Fitting a minibinder to a DUF433 domain-containing protein

A phenylalanine juts from one helix of our target, a DUF433 domain-containing protein, offering a broad, water-repelling ring for a binder to lean on. Earlier turns of that helix carry alanines, a glycine and a glutamate, while later turns bring a glutamine and a tyrosine before the chain runs into a loop. The binder is an 85-residue helical minibinder that meets this surface with its second and third helices.

Target sequence: MCERCIALYILILEKLAAGETSEQILEAHPRLTDEGIKAALAFAAQALRYDVVYPTIEKALISF

Starting binder: PSPEMRELYRRILEKHREIEEIVRRHPEALGDVGEVVLGAAGVNLMIARRALRAGSPRSLRILRRVLEPHEKLVEFLERRVRRAQ

Predicted starting complex, target first:
Amino acid sequence: MCERCIALYILILEKLAAGETSEQILEAHPRLTDEGIKAALAFAAQALRYDVVYPTIEKALISF
Amino acid sequence: PSPEMRELYRRILEKHREIEEIVRRHPEALGDVGEVVLGAAGVNLMIARRALRAGSPRSLRILRRVLEPHEKLVEFLERRVRRAQ
């Protein structure tokens, strides 16, 4: 399991939630692409669509 | 955890290994999207592992629901690799 990859995925979602634009995110993380940012959103939406949520996941997400 | 929960987790883990192998084999076709897929799959696997440890009636529902997104991630990766070829 790639902990670095998990952190990257969550980081992208957190920055978008904080109101950062794709351009701002890419400036801070030059190895990312617009496709990578859009993929993170798509995968998060897919997880919600399949109800892949544990009841206490809210606490886990907040504490990073 | 019940025998059914263990079997669902085994299937999820099998798909997770497929995801890892596709990403490892195709760095040029996938780029950073491969790392993002591994991240998303990793979160889902963490949820599945927590559900397995809990071993509750809700855990069975969660394990069933993790499997399909993992299968979808494999399909996504395979399509992207094909387009790059």
């Amino acid at each position: 399991m790639c902990e670095r990859c998990i952190a990257l995925y969550i980081l992208i979602l957190e920055k978008l939630a904080a109101g950062e634009t794709s351009e701002q995110i890419l400036e801070a993380h030059p190895r990312l692409t617009d496709e990578g940012i859009k993929a993170a959103l798509a995968f998060a939406a897919q997880a919600l669509r399949y109800d892949v949520v544990y009841p206490t996941i809210e606490k886990a997400l907040i504490s990073f | 955890p019940s025998p059914e929960m263990r079997e669902l987790y085994r299937r999820i883990l099998e798909k997770h290994r497929e995801i890892e192998e596709i990403v490892r084999r195709h760095p040029e076709a996938l780029g950073d999207v491969g790392e993002v897929v591994l991240g998303a799959a990793g979160v889902n696997l963490m949820i599945a592992r927590r559900a397995l440890r809990a071993g509750s009636p809700r855990s069975l529902r969660i394990l069933r629901r993790v499997l399909e997104p993992h299968e979808k991630l494999v399909e996504f990766l395979e399509r992207r690799v094909r387009r790059a070829q």

Every structure and binding effect described here is a computed prediction, and none has been measured. Mutations always refer to the binder. Each design is built on, and compared with, the best one so far, which we call the baseline.

At the start, the target's phenylalanine, F43, is surrounded by binder residues V37 and A40 from helix 2 and L73 and F76 from helix 3. Polar contacts lie to either side, around the target's T33 and E35 in one direction and its D51 in the other.

The first design makes the mutation K15R, and predicted binding is essentially unchanged. This position is on helix 1, where neither lysine nor arginine keeps up any contact with the target. The positive charge is preserved too, so the interface has little reason to notice.

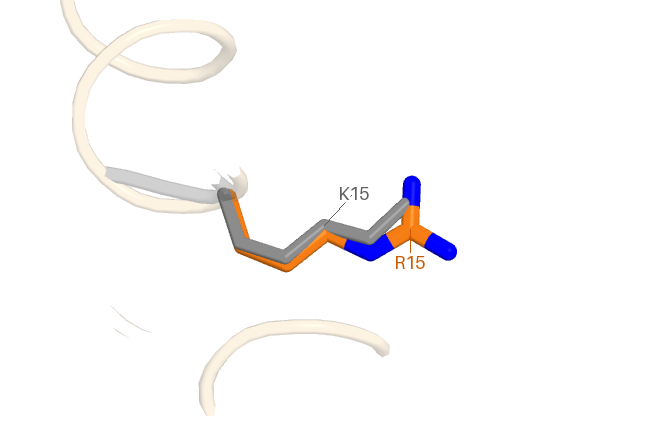
K15R, with the old side chain in gray and the new in orange; target residues, blue in close-ups, are too distant to appear here. Here and below, any dashes link polar atoms that lie close in one sampled model; the description keeps to bonds found in a majority of the models.

Next come L38Y, R50L, I62V and E68W, which together are predicted to destabilize the complex severely. In the baseline, the binder's L38 rests on target C5, its R50 and I62 on target Y54, and its E68 on target Y50. The variant cannot be placed reliably on the target. The larger rings may crowd the interface while the shorter side chains withdraw from Y54, but their effects cannot be separated.

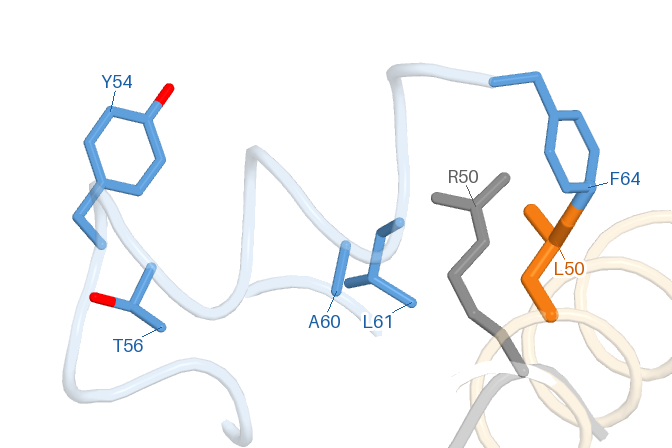
R50L beside target residues Y54, T56, A60, L61 and F64.

With V33A alone, predicted binding is much weaker. This helix 2 valine lies against the target's E35, and with alanine in its place no dependable binding arrangement emerges. Even a glutamate has a nonpolar stem, and the valine's two methyl groups may supply packing that alanine is too short to provide.

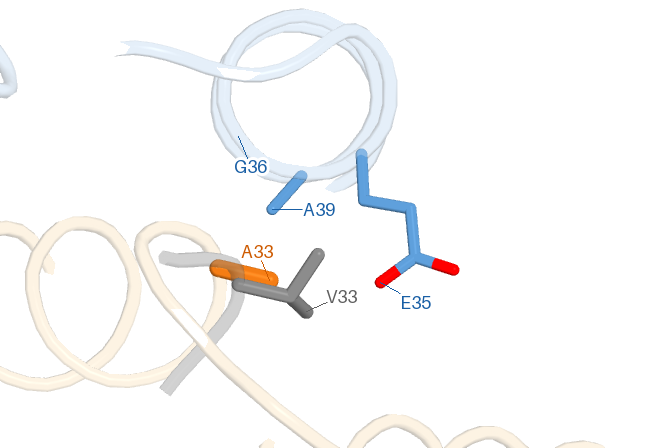
V33A with the target's E35, G36 and A39.

Combining D32L, G42Y, I62F and L73N has a large negative predicted effect. The binder's D32 ordinarily hydrogen-bonds to both the backbone and side chain of target T33, which a leucine side chain cannot do. The other mutations add bulk near the target's M1, I6 and Y54 and put a polar amide by its F43. The complex is too uncertain to show which change matters most.

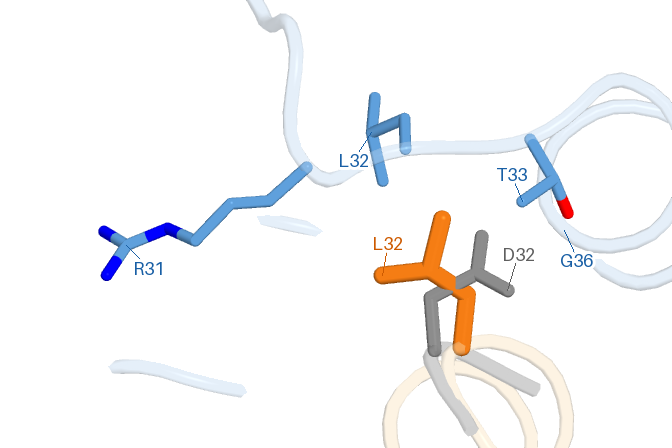
D32L, overlaid on the baseline's pose, with target residues R31, L32, T33 and G36.

A design carrying P3E, V43I, E68N and R79K is predicted to bind about as well as the baseline, which stays in place. On helix 2, isoleucine keeps the valine's contact with target Y9 and also reaches I6 and I10. The binder's N68 still meets target Y50, and its positions 3 and 79 remain unengaged. Meanwhile, binder R50 leaves target Y54 and binder R61 loses its salt bridge to target D51, so gains and losses may cancel.

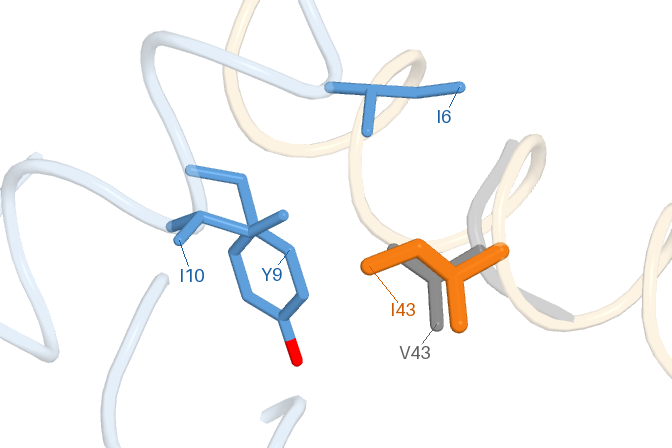
V43I next to I6, Y9 and I10 of the target.

E20D, G42S, R65P and R80M give a design predicted to bind more weakly. The new serine settles against target M1 and I6, and the proline against target D51 and V52. However, the salt bridges from binder R61 and R65 to target D51 disappear, as does the one from binder R80 to target E35, along with some packing on the target's F43 and Y54. Lost charge pairing is a plausible cause, and proline may also distort helix 3.

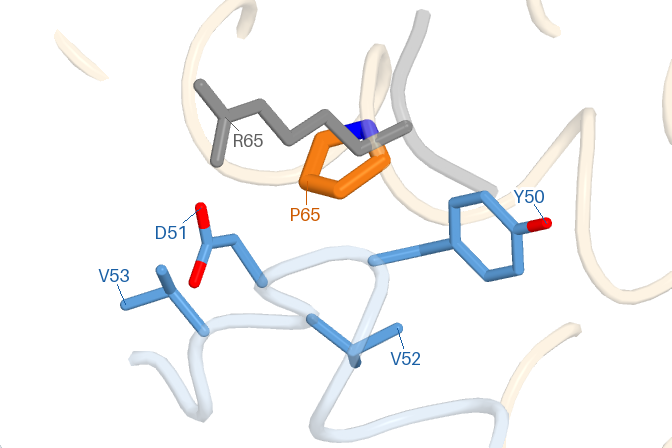
R65P alongside target residues Y50, D51, V52 and V53.

The single mutation P69N is predicted to destabilize the complex greatly. The helix 3 proline tucks its ring against the target's Y50 and V52, whereas the asparagine variant has no well-defined position on the target. Proline is often unwelcome in a helix, but here its compact, nonpolar shape seems to suit the surface better than an amide does.

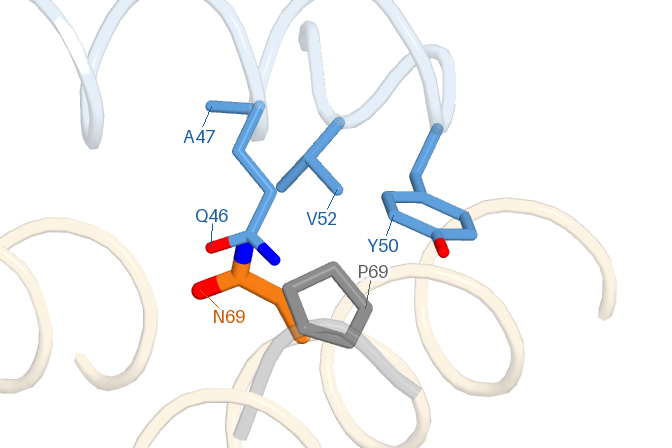
P69N, superimposed on the baseline's pose, near target Q46, A47, Y50 and V52.

One turn further along helix 3 comes K72A, and predicted binding is stronger. The lysine lies across the target's Q46 and Y50, while alanine only grazes Q46. Binder R50 and R61 also let go of target Y54 and D51, so the contacts do not explain the gain. Alanine may steady the helix, or spare the cost of confining a flexible, charged side chain. K72A becomes part of the baseline.

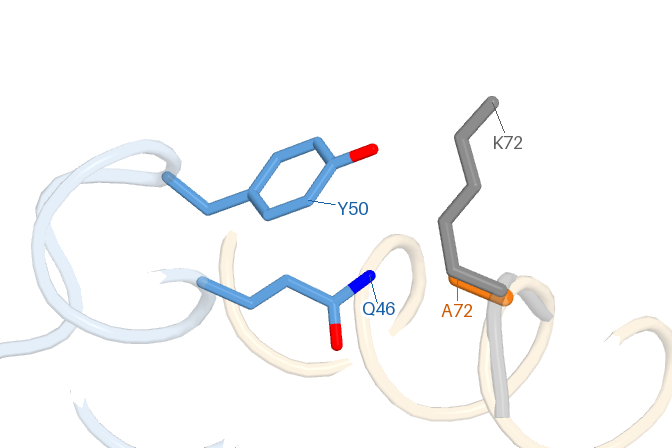
K72A with the target's Q46 and Y50.

On this new baseline, F76Y has a neutral predicted effect and is not kept. Both rings sit against target F43 from helix 3. Tyrosine preserves the aromatic surface, and its added hydroxyl finds no evident partner on the target.

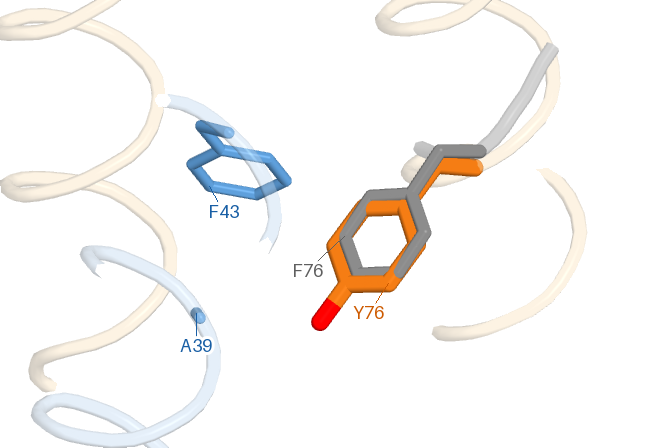
F76Y near target residues A39 and F43.

The D32N design is predicted to bind far more weakly. The aspartate on helix 2 nestles against the target's L32 and T33 and hydrogen-bonds to the latter, but the variant yields no trustworthy model of the complex. Asparagine is almost the same size, so chemistry is the likelier explanation. It removes the negative charge and exchanges a hydrogen-bond acceptor for a donor, which may leave this target loop poorly matched.

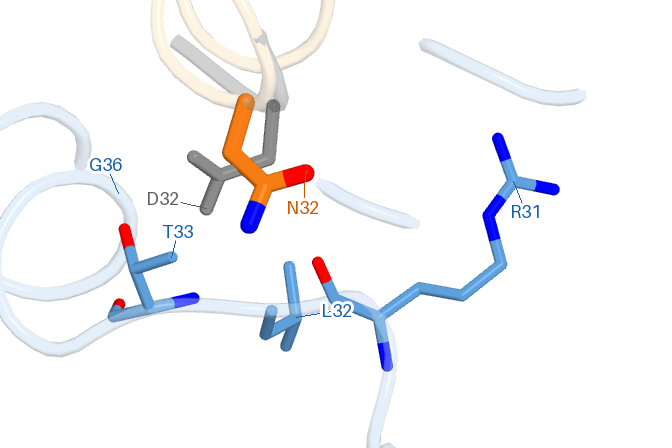
D32N, placed on the baseline's pose, beside target R31, L32, T33 and G36.

For G39W, the predicted effect is strongly negative. The glycine on helix 2 just brushes the target's C5, I6 and Y9, and with tryptophan the binder's placement becomes uncertain. Light contact need not mean spare room: the absence of a side chain may be what lets the helices approach so closely.

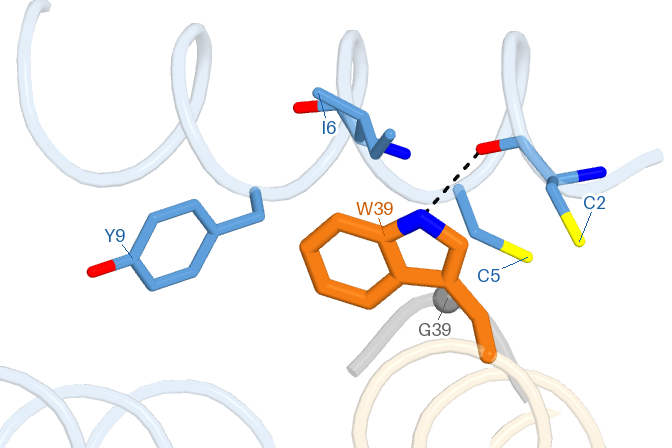
G39W among the target's C2, C5, I6 and Y9.

Introducing I22L, G42I, N44D and I47R together makes predicted binding much weaker. Binder I22 has no lasting target contact, G42 skims target M1 and I6, and N44 and I47 lie at the edge of target V52. No reliable arrangement is available for the variant. A branched side chain replacing glycine could cause crowding, though the new charges near a nonpolar valine could also contribute.

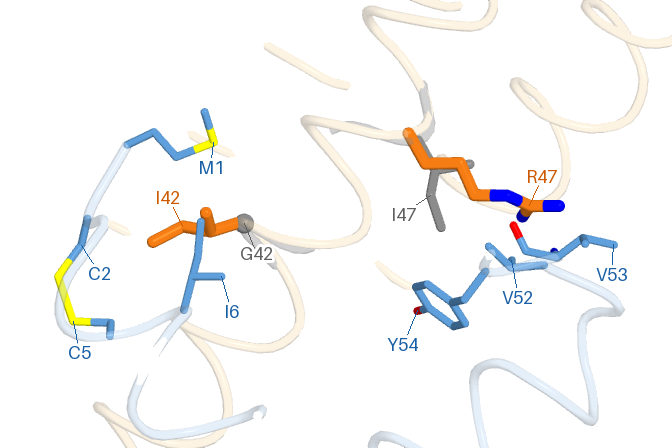
I47R and G42I, overlaid on the baseline's pose, with target residues including M1, I6, V52 and Y54.

The combination H16E, R53E, E68N and R80I is predicted to destabilize the complex. Binder positions 16 and 53 have no persistent target partner before or after, and position 68 stays against target Y50. The clearest change is on helix 3, where isoleucine gives up the arginine's packing and salt bridge with target E35. That loss is a reasonable suspect, although it is not tested alone.

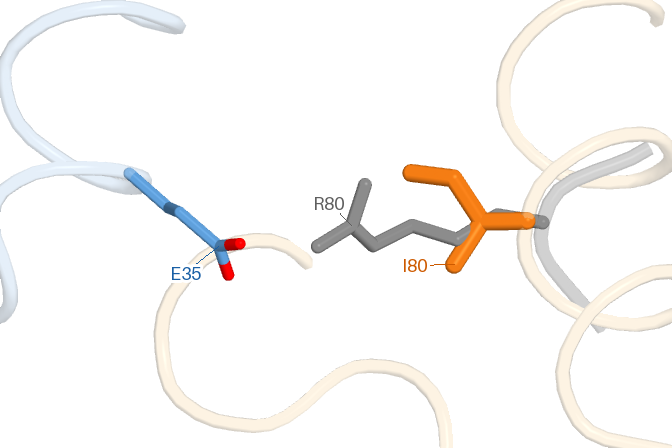
R80I and the target's E35.

With G42I, V43M, V66Q and P69Q, the design is predicted to bind much more weakly. In the baseline, binder V43 meets target Y9 and binder P69 meets target Y50, while G42 and V66 make only glancing contact. Where the replacements would sit is unresolved. Extra bulk on helix 2 and extra polarity on helix 3 could each disturb the fit.

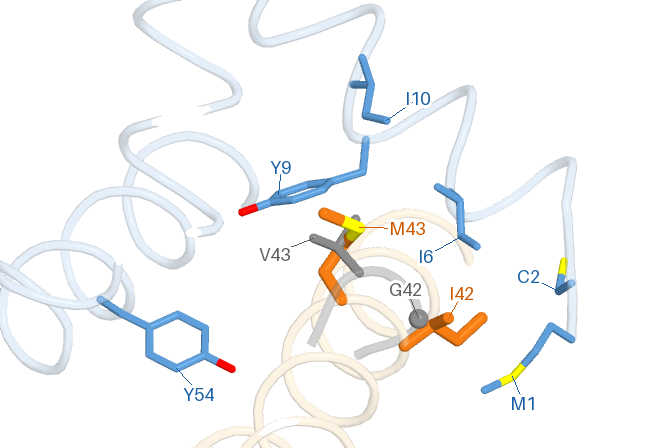
V43M and G42I with target residues M1, C2, I6, Y9, I10 and Y54.

The next design brings together N44D, L73K, F76Y and R80K, and it is predicted to bind more tightly. The binder's K73 stays against target F43, as leucine does, and adds a hydrogen bond to target Q46. Lysine suits such a boundary because its carbon chain can cover a ring while its amino tip reaches a polar partner. Binder Y76 maintains contact with F43, K80 preserves the salt bridge to target E35, and D44 sits more fully against target V52.

Elsewhere, the binder's own E35, R58 and P69 pick up the target's C5, P55 and Q46 respectively, while binder V36 leaves F43. F76Y is neutral alone, which hints that the benefit involves the other mutations, but none can take sole credit. All four join K72A in the baseline.

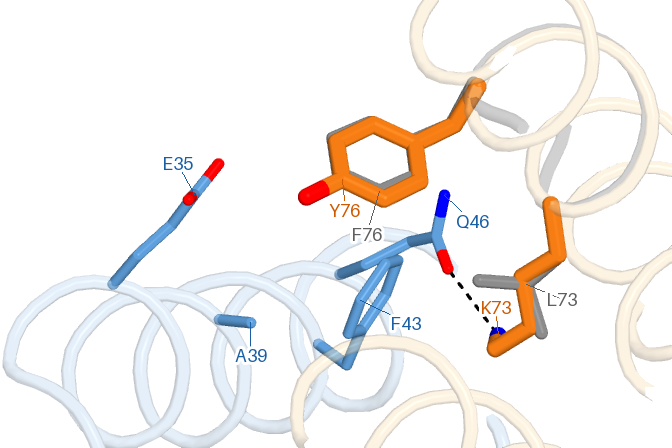
L73K and F76Y with the target's E35, A39, F43 and Q46.

G42P, D44E, L45F and A54Q, all on helix 2, have a large negative predicted effect. Of the residues replaced, binder D44 presses on target V52, and the rest only skirt the target's M1, I6 or Y54. The variant's binding geometry is uncertain. Every replacement is larger, and proline removes a backbone hydrogen-bond donor, so crowding and a bent helix are both possible.

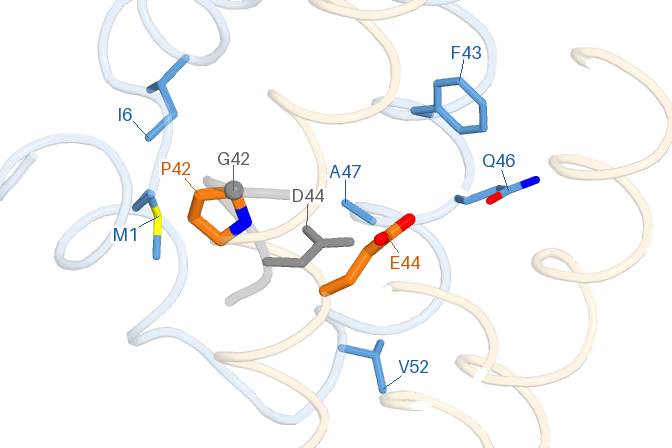
G42P and D44E near target residues M1, I6, F43, Q46, A47 and V52.

R53E by itself leaves predicted binding about where it is, and the baseline stands. Neither side chain at this helix 2 position holds a contact with the target, which probably explains why even a charge reversal is tolerated.

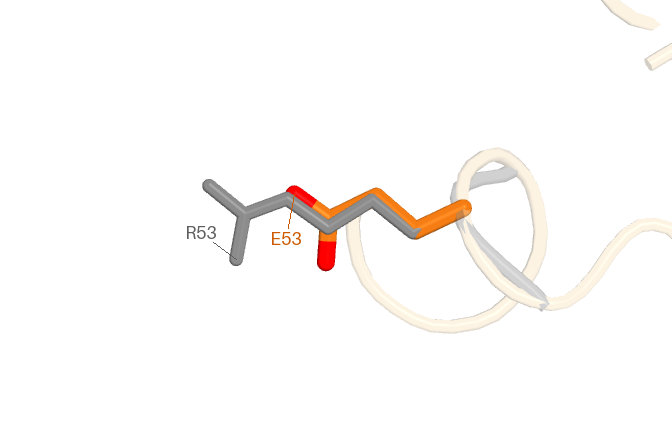
R53E, with no target residue near enough to be shown.

When D44K, P69N, K73M and K80M are combined, predicted binding is weaker. Binder M73 still covers target F43 but lacks the hydrogen bond to Q46, and binder M80 cannot form a salt bridge with target E35. The binder's K44 leaves target V52, while its N69 keeps target Q46 but loses Y50. Packing shifts elsewhere too, so the cost may be shared. This complex can still be modelled, suggesting that the disruption from P69N depends on its surroundings.

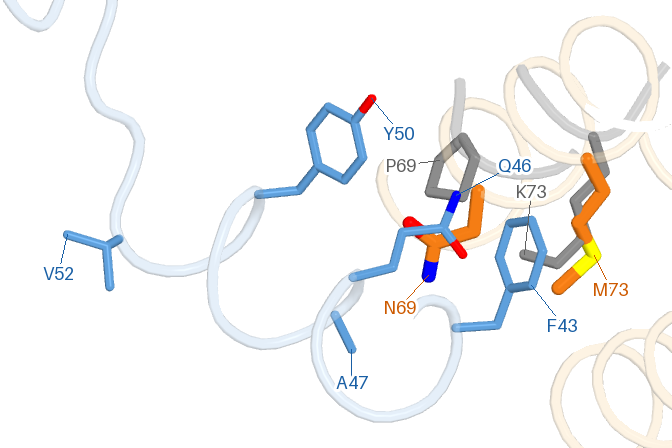
P69N and K73M beside the target's F43, Q46, A47, Y50 and V52.

The best design overall therefore carries N44D, K72A, L73K, F76Y and R80K. It is predicted to bind far more tightly than the starting binder, and its interface is modelled with confidence.

Final binder: PSPEMRELYRRILEKHREIEEIVRRHPEALGDVGEVVLGAAGVDLMIARRALRAGSPRSLRILRRVLEPHEAKVEYLERKVRRAQ

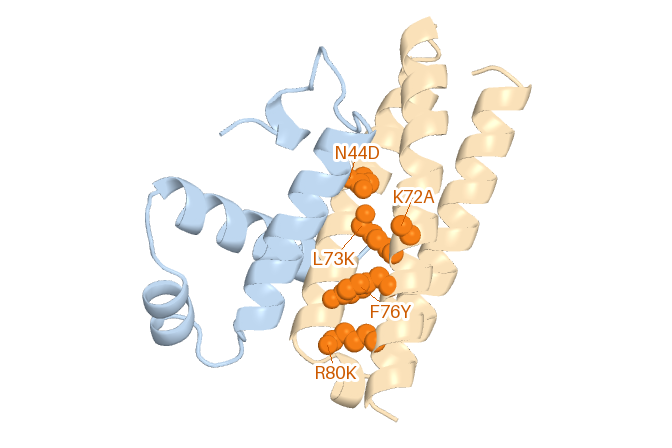
The whole final complex, with the target in pale blue, the binder in pale orange and side chains that differ from the start as orange spheres.

For this target, the predictions favor nonpolar cover around F43 with well-matched polar groups nearby. The binder's V37, A40, the carbon chain of K73 and an aromatic ring at 76 provide that cover, and K73 also reaches target Q46. Aspartate at binder position 32, bonded to target T33, and valine at 33, against target E35, have especially direct support, since even modest substitutions sharply weaken predicted binding. Arginine or lysine at binder position 80 pairs with target E35, and each design that replaces this charge with a neutral residue fares worse, though always alongside other mutations.

Around the target's Q46, Y50 and the following loop, the preferred binder has proline at 69, alanine rather than lysine at 72, and arginine at 65 to pair with target D51. Its D44, I47 and V66 gather around target V52, and its I62 meets target Y54. Opposite the target's first helix, the predictions favor keeping glycine at binder positions 39 and 42, with valine or isoleucine apparently acceptable at 43. They argue against bulk at those glycines, most directly at 39, and more tentatively against new prolines in the contacting helices. Swaps at binder positions 15 and 53, off the interface, make little predicted difference.